Engineer: The target is a possible transcriptional regulator from Rhodococcus, with this sequence: MSPSSATPARCSIARTLELLGDKWTLLIVRDAFWGHSRFSEFTRSLGVASDVLTARLAMLVDEGILERRAYRQEGSRERLEYVLTEKGKQLHVVIGALGQFGRDHLPRPGSTSPEYSDETTGEAVSLAFVTDDGRRVSASTLHVQQGTPAPAADPQG

The starting minibinder is: MDEEEKEIIMEAIKAMTPVEGSGNLADDLQEVYENPDSPKNIEILEEVEEEIKKKIETNPDEKEIIEFALELVQELIKLIKKRQ

A model of the two together, with the target as the first chain:
Amino acid sequence: MSPSSATPARCSIARTLELLGDKWTLLIVRDAFWGHSRFSEFTRSLGVASDVLTARLAMLVDEGILERRAYRQEGSRERLEYVLTEKGKQLHVVIGALGQFGRDHLPRPGSTSPEYSDETTGEAVSLAFVTDDGRRVSASTLHVQQGTPAPAADPQG
Amino acid sequence: MDEEEKEIIMEAIKAMTPVEGSGNLADDLQEVYENPDSPKNIEILEEVEEEIKKKIETNPDEKEIIEFALELVQELIKLIKKRQ
């Protein structure tokens, strides 16, 4: 039995990829963080086919990443927009990590990348692993334990 | 709303999405698609119909696709009113 036949839903990374493993899904979340909230804004920004976008937005709503919220512009009827939920906002570090990797390791002349800063101080920020007391952990000392897929019976108990 | 009606509105969304300045129209059609039994849908679609008619005059280079979308919206309005 190869590791690929294990139950990937138990691995937290695999579970996340079941939700986010499509590039349109991640780019929609990115756009939502950048203030896009209307169907037409997503289509214009991404150039994705309308039926693909509709299916991805529906999935993000079903999973509780986005929610439909009423809004009204002056002189207009009430409309619905897509906004990040509190669960969806937890994806900011995921989007930031993708952007940091792309900027640092996939450079292209003339390309742009998102830049992050602390709104209060104006200081540029980047992602890092930190201890509970806030000390940054060097990549050279970072340790990760390897997980194995659980069999049908739970060996850990 | 039945599957035929859902297909008609998705075609209207596809037709209007690339049209310059049509963002509100695509957004409104998407709302109808997502909420097929909403009592607001007739009002929404009638507003969309009127805006599409105006768009024909302002976007002559896109007239053929806009007229196609207009026909789809008009058919959808007819189907929904017939059911009610």
């Amino acid at each position: 039995m190869s590791p690929s036949s294990a139950t990937p839903a138990r691995c937290s990374i695999a579970r996340t990829l079941e939700l986010l493993g499509d590039k349109w899904t991640l780019l929609i979340v990115r756009d939502a963080f950048w203030g896009h909230s209307r169907f037409s804004e997503f289509t214009r920004s991404l150039g994705v086919a309308s039926d693909v976008l509709t299916a991805r937005l529906a999935m993000l709503v079903d999973e509780g990443i986005l929610e439909r919220r009423a809004y009204r512009q002056e002189g207009s009827r009430e409309r619905l927009e897509y906004v990040l939920t509190e669960k969806g906002k937890q994806l900011h570090v995921v989007i930031g990590a993708l952007g940091q990797f792309g900027r640092d390791h996939l450079p292209r002349p003339g390309s742009t990348s998102p830049e992050y800063s602390d709104e209060t101080t104006g200081e540029a920020v980047s992602l890092a692993f930190v201890t509970d007391d806030g000390r940054r952990v060097s990549a050279s000392t970072l340790h990760v334990q390897q997980g194995t897929p659980a069999p049908a019976a739970d060996p850990q108990g | 709303m039945d599957e035929e009606e859902k297909e008609i509105i998705m075609e209207a969304i596809k037709a209007m999405t690339p049209v310059e300045g049509s963002g509100n129209l695509a957004d409104d059609l998407q709302e109808v698609y997502e909420n097929p039994d909403s009592p607001k849908n007739i009002e929404i679609l009638e507003e969309v119909e009127e805006e599409i008619k105006k768009k024909i005059e302002t976007n002559p280079d896109e007239k053929e696709i806009i007229e196609f979308a207009l026909e789809l919206v008009q058919e959808l309005i007819k189907l929904i009113k017939k059911r009610q």

Analyst: Every structure and every verdict on binding here is computed, not measured.

Engineer: What does T17V do in the binder's first helix?

Analyst: It outperforms the starting design in silico. Thr17 packs against target Thr43 and hydrogen-bonds to target Ser50. Valine, similar in shape but nonpolar, keeps only the packing, which suggests that a greasy surface matters more here than the hydrogen bond. This mutant becomes the reference.

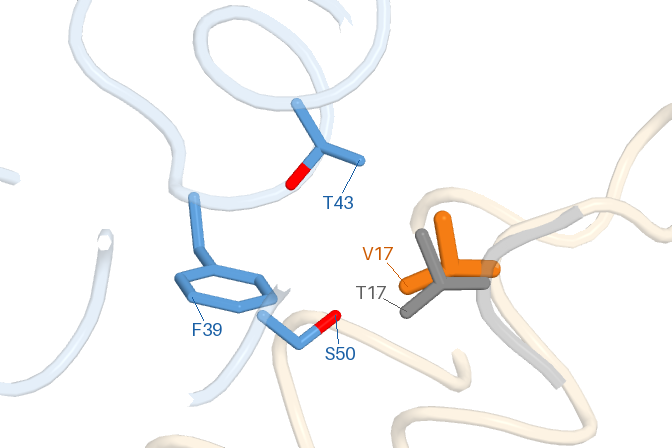
T17V near target Phe39, Thr43 and Ser50, with the old side chain gray, the new one orange and the target's residues blue. These views use one predicted model apiece and draw its polar contacts as dashes; the discussion ignores those that don't recur across predictions.

Engineer: And A26Y, in the second helix?

Analyst: It is predicted to be severely damaging, so the reference stays. Ala26 only grazes target Phe39, whereas tyrosine lies against both Phe39 and Ser40. The added contact doesn't explain the decline, though a large, rigid ring may fit poorly so close to the target.

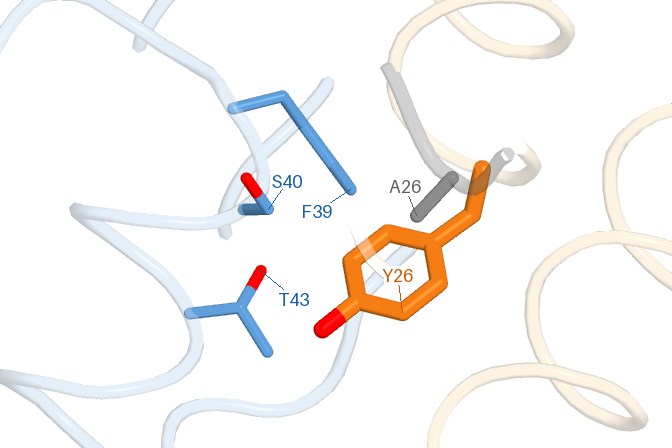
A26Y beside target Phe39, Ser40 and Thr43.

Engineer: How about K14S/G23P/E31I?

Analyst: That mutant underperforms badly in silico and is dropped. No reliable bound arrangement emerges, so only the old contacts offer clues. Binder Lys14 pairs with target Asp51, and binder Glu31 with target Arg77, and neither replacement can form a salt bridge. Proline may also strain the second helix, but the blame can't be divided.

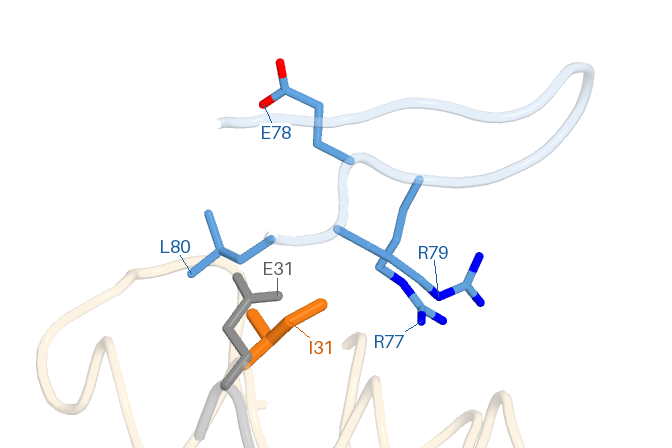
E31I with target Arg77, Glu78, Arg79 and Leu80.

Engineer: What comes of A26S/Q30T/E34H?

Analyst: The combination is predicted to be damaging, and the reference holds. Ser26 rests on target Phe39. Thr30 touches that ring too, but lacks Gln30's hydrogen bonds to target Thr54 and Tyr82. His34 packs on target Thr54 and Ala58, giving up Glu34's links to Arg68 and Tyr82. Threonine's shorter reach is a plausible cause, though it isn't isolated.

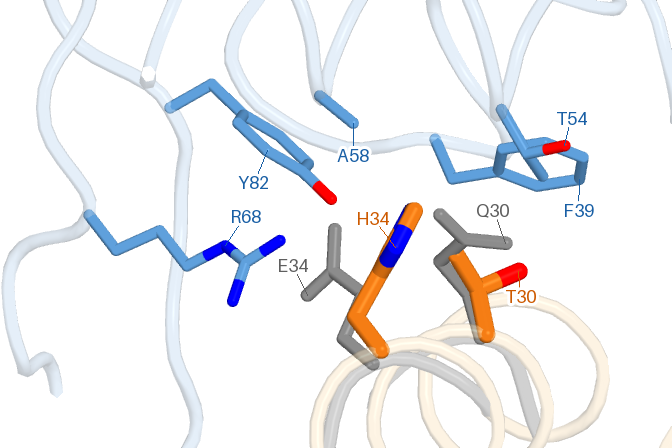
Q30T and E34H among target Phe39, Thr54, Ala58, Arg68 and Tyr82.

Engineer: Where does I13W/V17L/G23T land?

Analyst: In silico it underperforms the reference by a wide margin and is discarded. Trp13 extends from target Phe39 to Ser50, while Leu17 and Thr23 both reach target Arg44. However, binder Lys14 loses its salt bridge to target Asp51, and binder Met10 leaves target Thr54. The extra bulk may lever the first helix out of place.

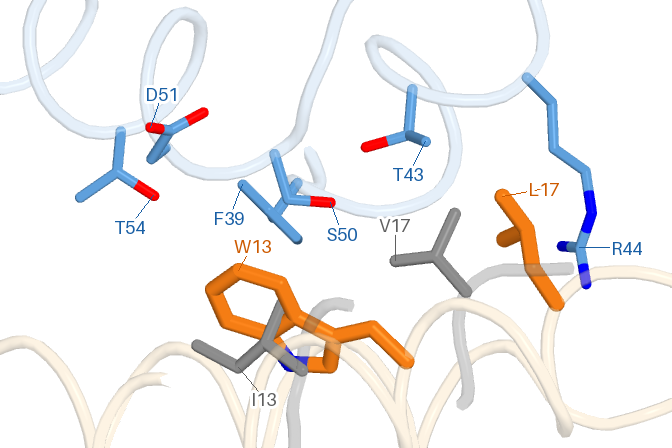
V17L and I13W with target Phe39, Thr43, Arg44, Ser50, Asp51 and Thr54.

Engineer: What about Q30H alone?

Analyst: It is predicted to be advantageous and becomes the reference. Histidine keeps glutamine's packing on target Phe39 and Thr54 and its hydrogen bonds to Thr54 and Tyr82, and now packs on Tyr82 as well. A polar ring seems to suit this pocket of aromatics and hydroxyls. Nearby, binder Glu34 loses its bonds, and binder Glu31 switches from target Arg77 to Arg68.

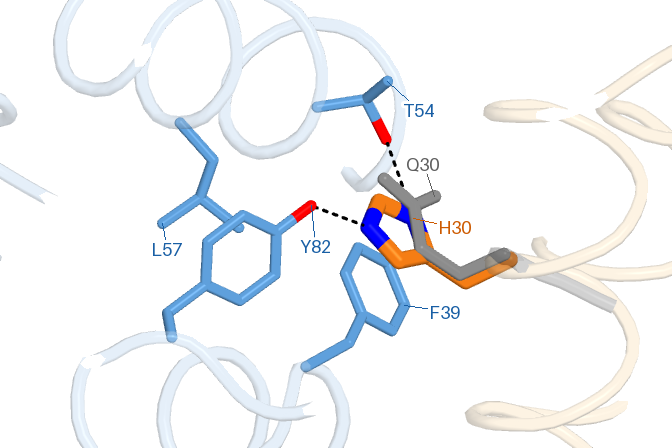
Q30H among target Phe39, Thr54, Leu57 and Tyr82.

Engineer: And E47D, in the third helix?

Analyst: The change is predicted to be tolerated, without displacing the reference. The shorter acid still forms the salt bridge to target Arg77, so charge appears to count for more than length. Binder His30 loses its hydrogen bond to target Thr54 at no evident cost.

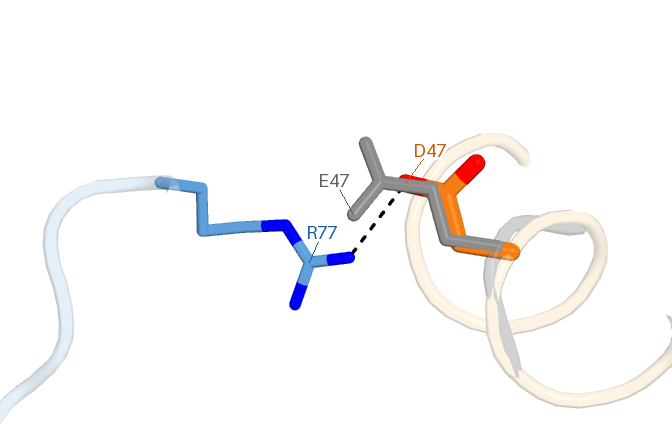
E47D next to target Arg77.

Engineer: How does N24D/A26L/E34M fare?

Analyst: It outperforms the reference in silico, and all three changes are carried forward. Each old residue made only glancing contact. Now Asp24 forms a salt bridge with target Arg38 and packs on Arg79, Leu26 rests on target Ser40, and Met34 covers target Ala58, although His30's bond to Thr54 goes. An acid among arginines and a nonpolar chain over alanine both make chemical sense, but neither can claim the credit alone.

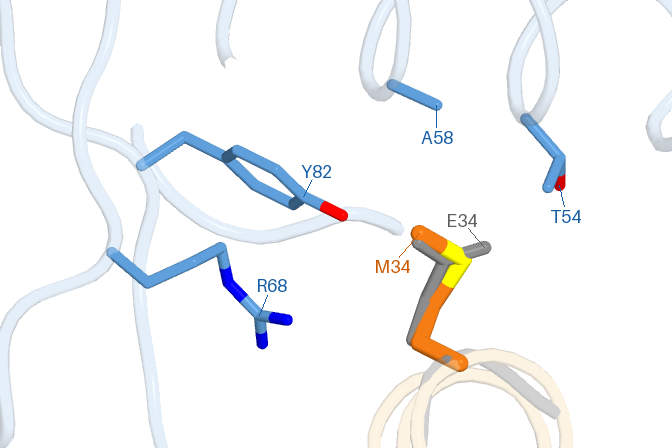
E34M near target Thr54, Ala58, Arg68 and Tyr82.

Engineer: What happens with K14Q/D28N/E31K?

Analyst: Heavy damage is predicted, and the mutant is set aside. The binder docks differently, with Gln14 on target Phe39 and Thr54 instead of Asp51. Asn28 and Lys31 find no lasting partner, where Asp28 paired with target Arg77 and Arg79, and Glu31 with Arg68. These charge pairs probably help set the binder's orientation together.

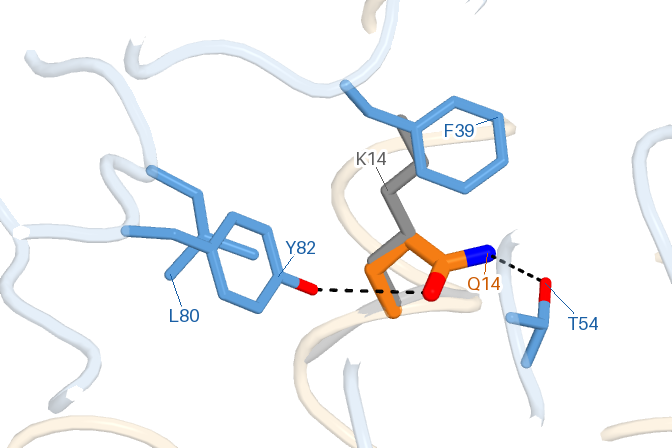
K14Q with target Phe39, Thr54, Leu80 and Tyr82, the old binder overlaid on the new pose.

Engineer: And D24E/H30F/I44V?

Analyst: This one underperforms in silico, leaving the reference in place. Phe30 adds packing on target Leu57 but cannot hydrogen-bond to Tyr82. Glu24 loses the salt bridge to target Arg38, as does binder Asp27, and binder Glu31 loses its bridge to Arg68. Binder Val44 touches target Arg77 as isoleucine did. The extra nonpolar contact apparently doesn't repay the lost polar ones.

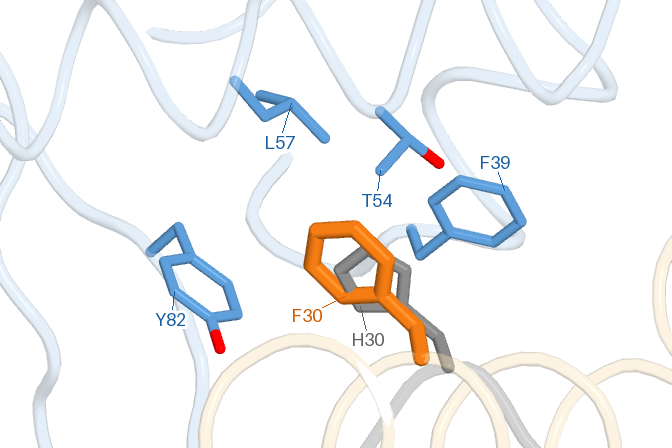
H30F among target Phe39, Thr54, Leu57 and Tyr82.

Engineer: What does G23L do by itself?

Analyst: It performs on a par with the reference in silico and isn't adopted. Leucine packs on target Ser40 and Arg44, which glycine scarcely reaches. There seems to be room here, but little reward for filling it.

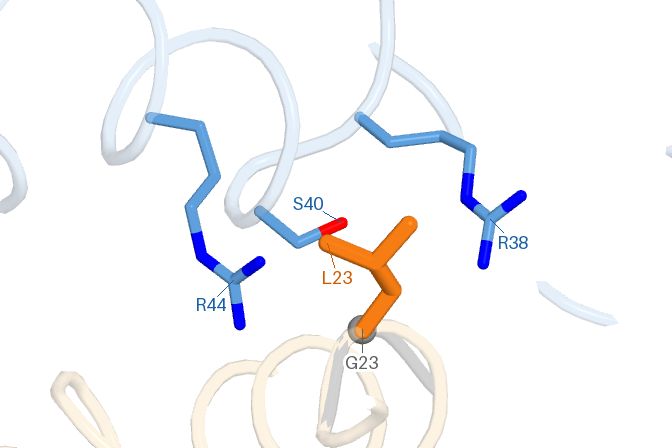
G23L near target Arg38, Ser40 and Arg44.

Engineer: And L26E?

Analyst: Glutamate is predicted to be tolerated, with no gain, so leucine stays. It keeps the contact with target Ser40 and adds Phe39. Position 26 apparently needn't be hydrophobic, and flexibility may be what separates both residues from tyrosine.

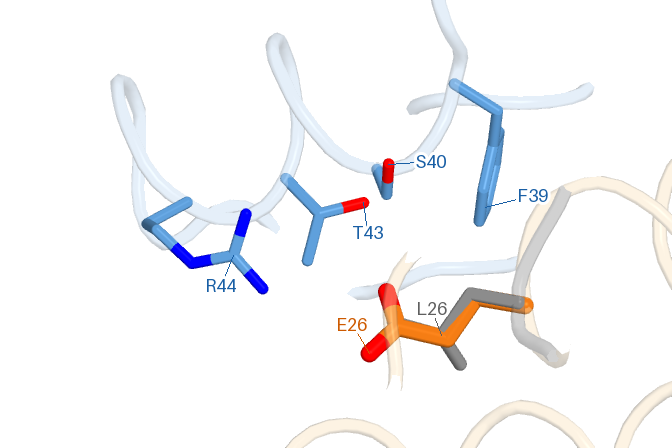
L26E beside target Phe39, Ser40, Thr43 and Arg44.

Engineer: What is the prediction for I13Y/K14N/H30R?

Analyst: It is strongly damaging in silico and isn't kept. The complex can't be placed with confidence, so the new contacts are unknown. The changes disturb two binder residues that pack on target Phe39 and remove Lys14's charge opposite target Asp51. Any of these could be responsible.

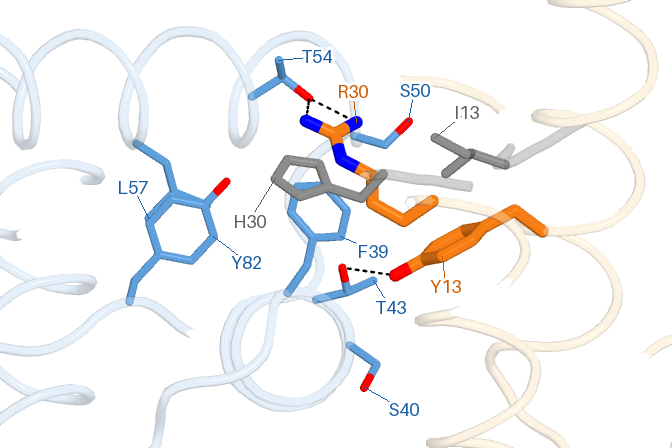
H30R and I13Y with target Phe39, Ser40, Thr43, Ser50, Thr54, Leu57 and Tyr82.

Engineer: How about I13L/D24E/E47D?

Analyst: Together they are predicted to be tolerated, and the reference is unchanged. Leu13 still packs on target Phe39, and Asp47 still pairs with target Arg77. Binder Glu24 and Asp27 again lack salt bridges to target Arg38, so those look dispensable. That points toward H30F or I44V as the problem in D24E/H30F/I44V, without proving it.

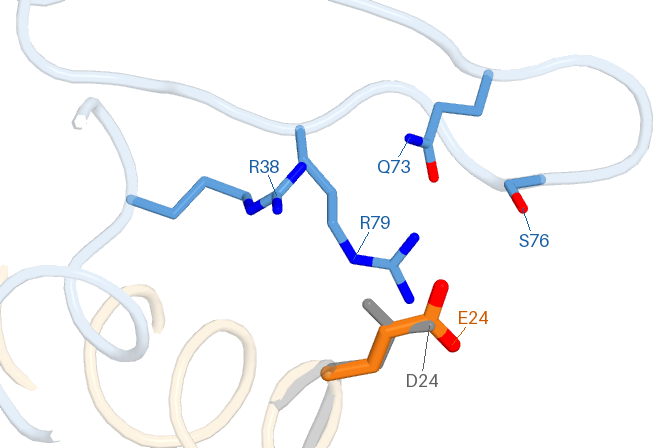
D24E near target Arg38, Gln73, Ser76 and Arg79.

Engineer: And E47D alone, on the present reference?

Analyst: It comes out level in silico again, so Glu47 remains. Aspartate holds the salt bridge to target Arg77 and also packs against it. Either acid seems able to meet that flexible side chain.

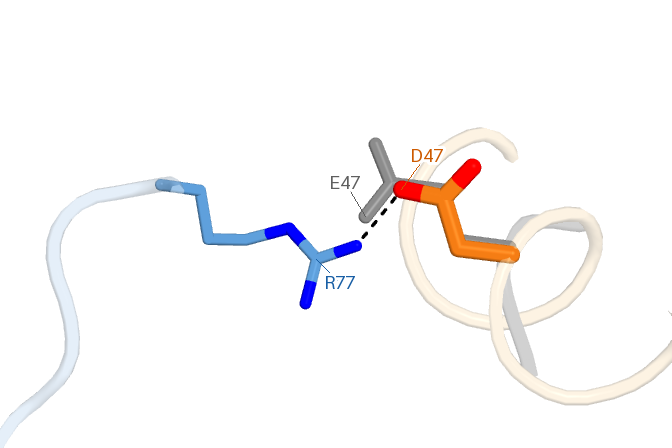
E47D and target Arg77.

Engineer: What about V17S/G23Y/D28E?

Analyst: The mutant underperforms in silico and is passed over. Ser17 trades packing on target Thr43 for a hydrogen bond to Ser50. Tyr23 lies on target Ser40 and Arg44, and Glu28 keeps both arginine salt bridges, but binder Leu26 and Met34 lose their packing. A cost from serine would fit valine's advantage over threonine, although the other changes may contribute.

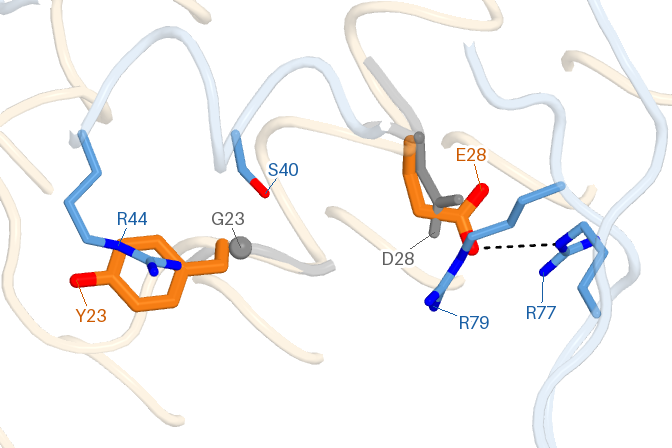
D28E and G23Y with target Ser40, Arg44, Arg77 and Arg79.

Engineer: And L26W/E31Q/E47K?

Analyst: A large loss is predicted, so the reference stands. Trp26 spreads over target Phe39, Ser40, Thr43 and Arg44. Gln31 swaps the salt bridge to target Arg68 for a hydrogen bond to the Leu80 backbone, and Lys47 no longer engages target Arg77. Both another bulky ring at 26 and the loss of two acids facing arginines are plausible causes.

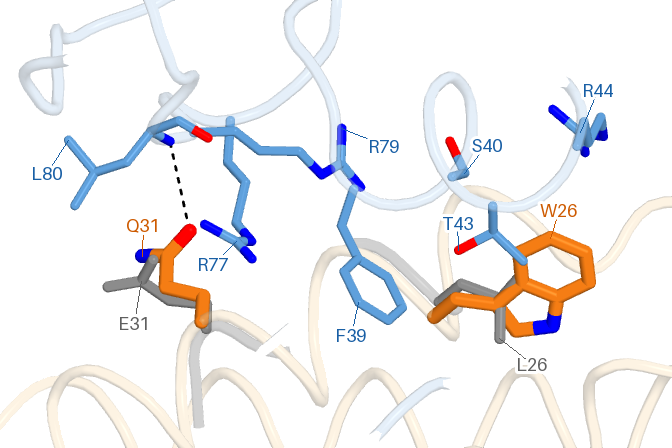
L26W and E31Q with target Phe39, Ser40, Thr43, Arg44, Arg77, Arg79 and Leu80.

Engineer: Which design is best overall?

Analyst: The one carrying T17V/N24D/A26L/Q30H/E34M, which far outperforms the start in silico and has a confidently predicted interface: MDEEEKEIIMEAIKAMVPVEGSGDLLDDLHEVYMNPDSPKNIEILEEVEEEIKKKIETNPDEKEIIEFALELVQELIKLIKKRQ

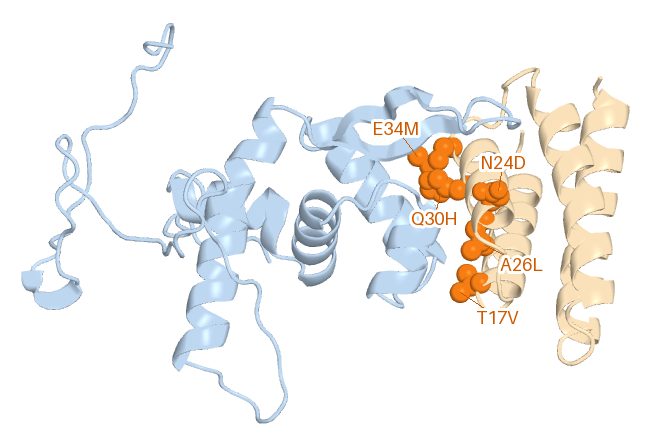
The final complex, with the target pale blue, the binder pale orange and side chains that differ from the start as orange spheres.

Engineer: So what does this target want from a binder?

Analyst: The predictions favor modest side chains around target Phe39 and Thr43: isoleucine or leucine at binder position 13, valine at 17, and histidine at 30, where it both packs and hydrogen-bonds to target Tyr82. The best design also sets Met10 against target Ser50 and Asp51, Met34 over Ala58, and Asp27 hydrogen-bonded to Ser40 and the neighboring backbone, though none of these is tested alone.

They also favor matching charges, with binder Lys14 opposite target Asp51 and acids at binder positions 24, 28, 31 and 47 facing the target's arginines. Position 23 accepts glycine or leucine, and 26 leucine or glutamate. They disfavor tyrosine at 26 and, on the weaker evidence of combined changes, large aromatics at 13, tryptophan at 26, and removing or reversing those charges. More contact alone doesn't reliably improve predicted binding.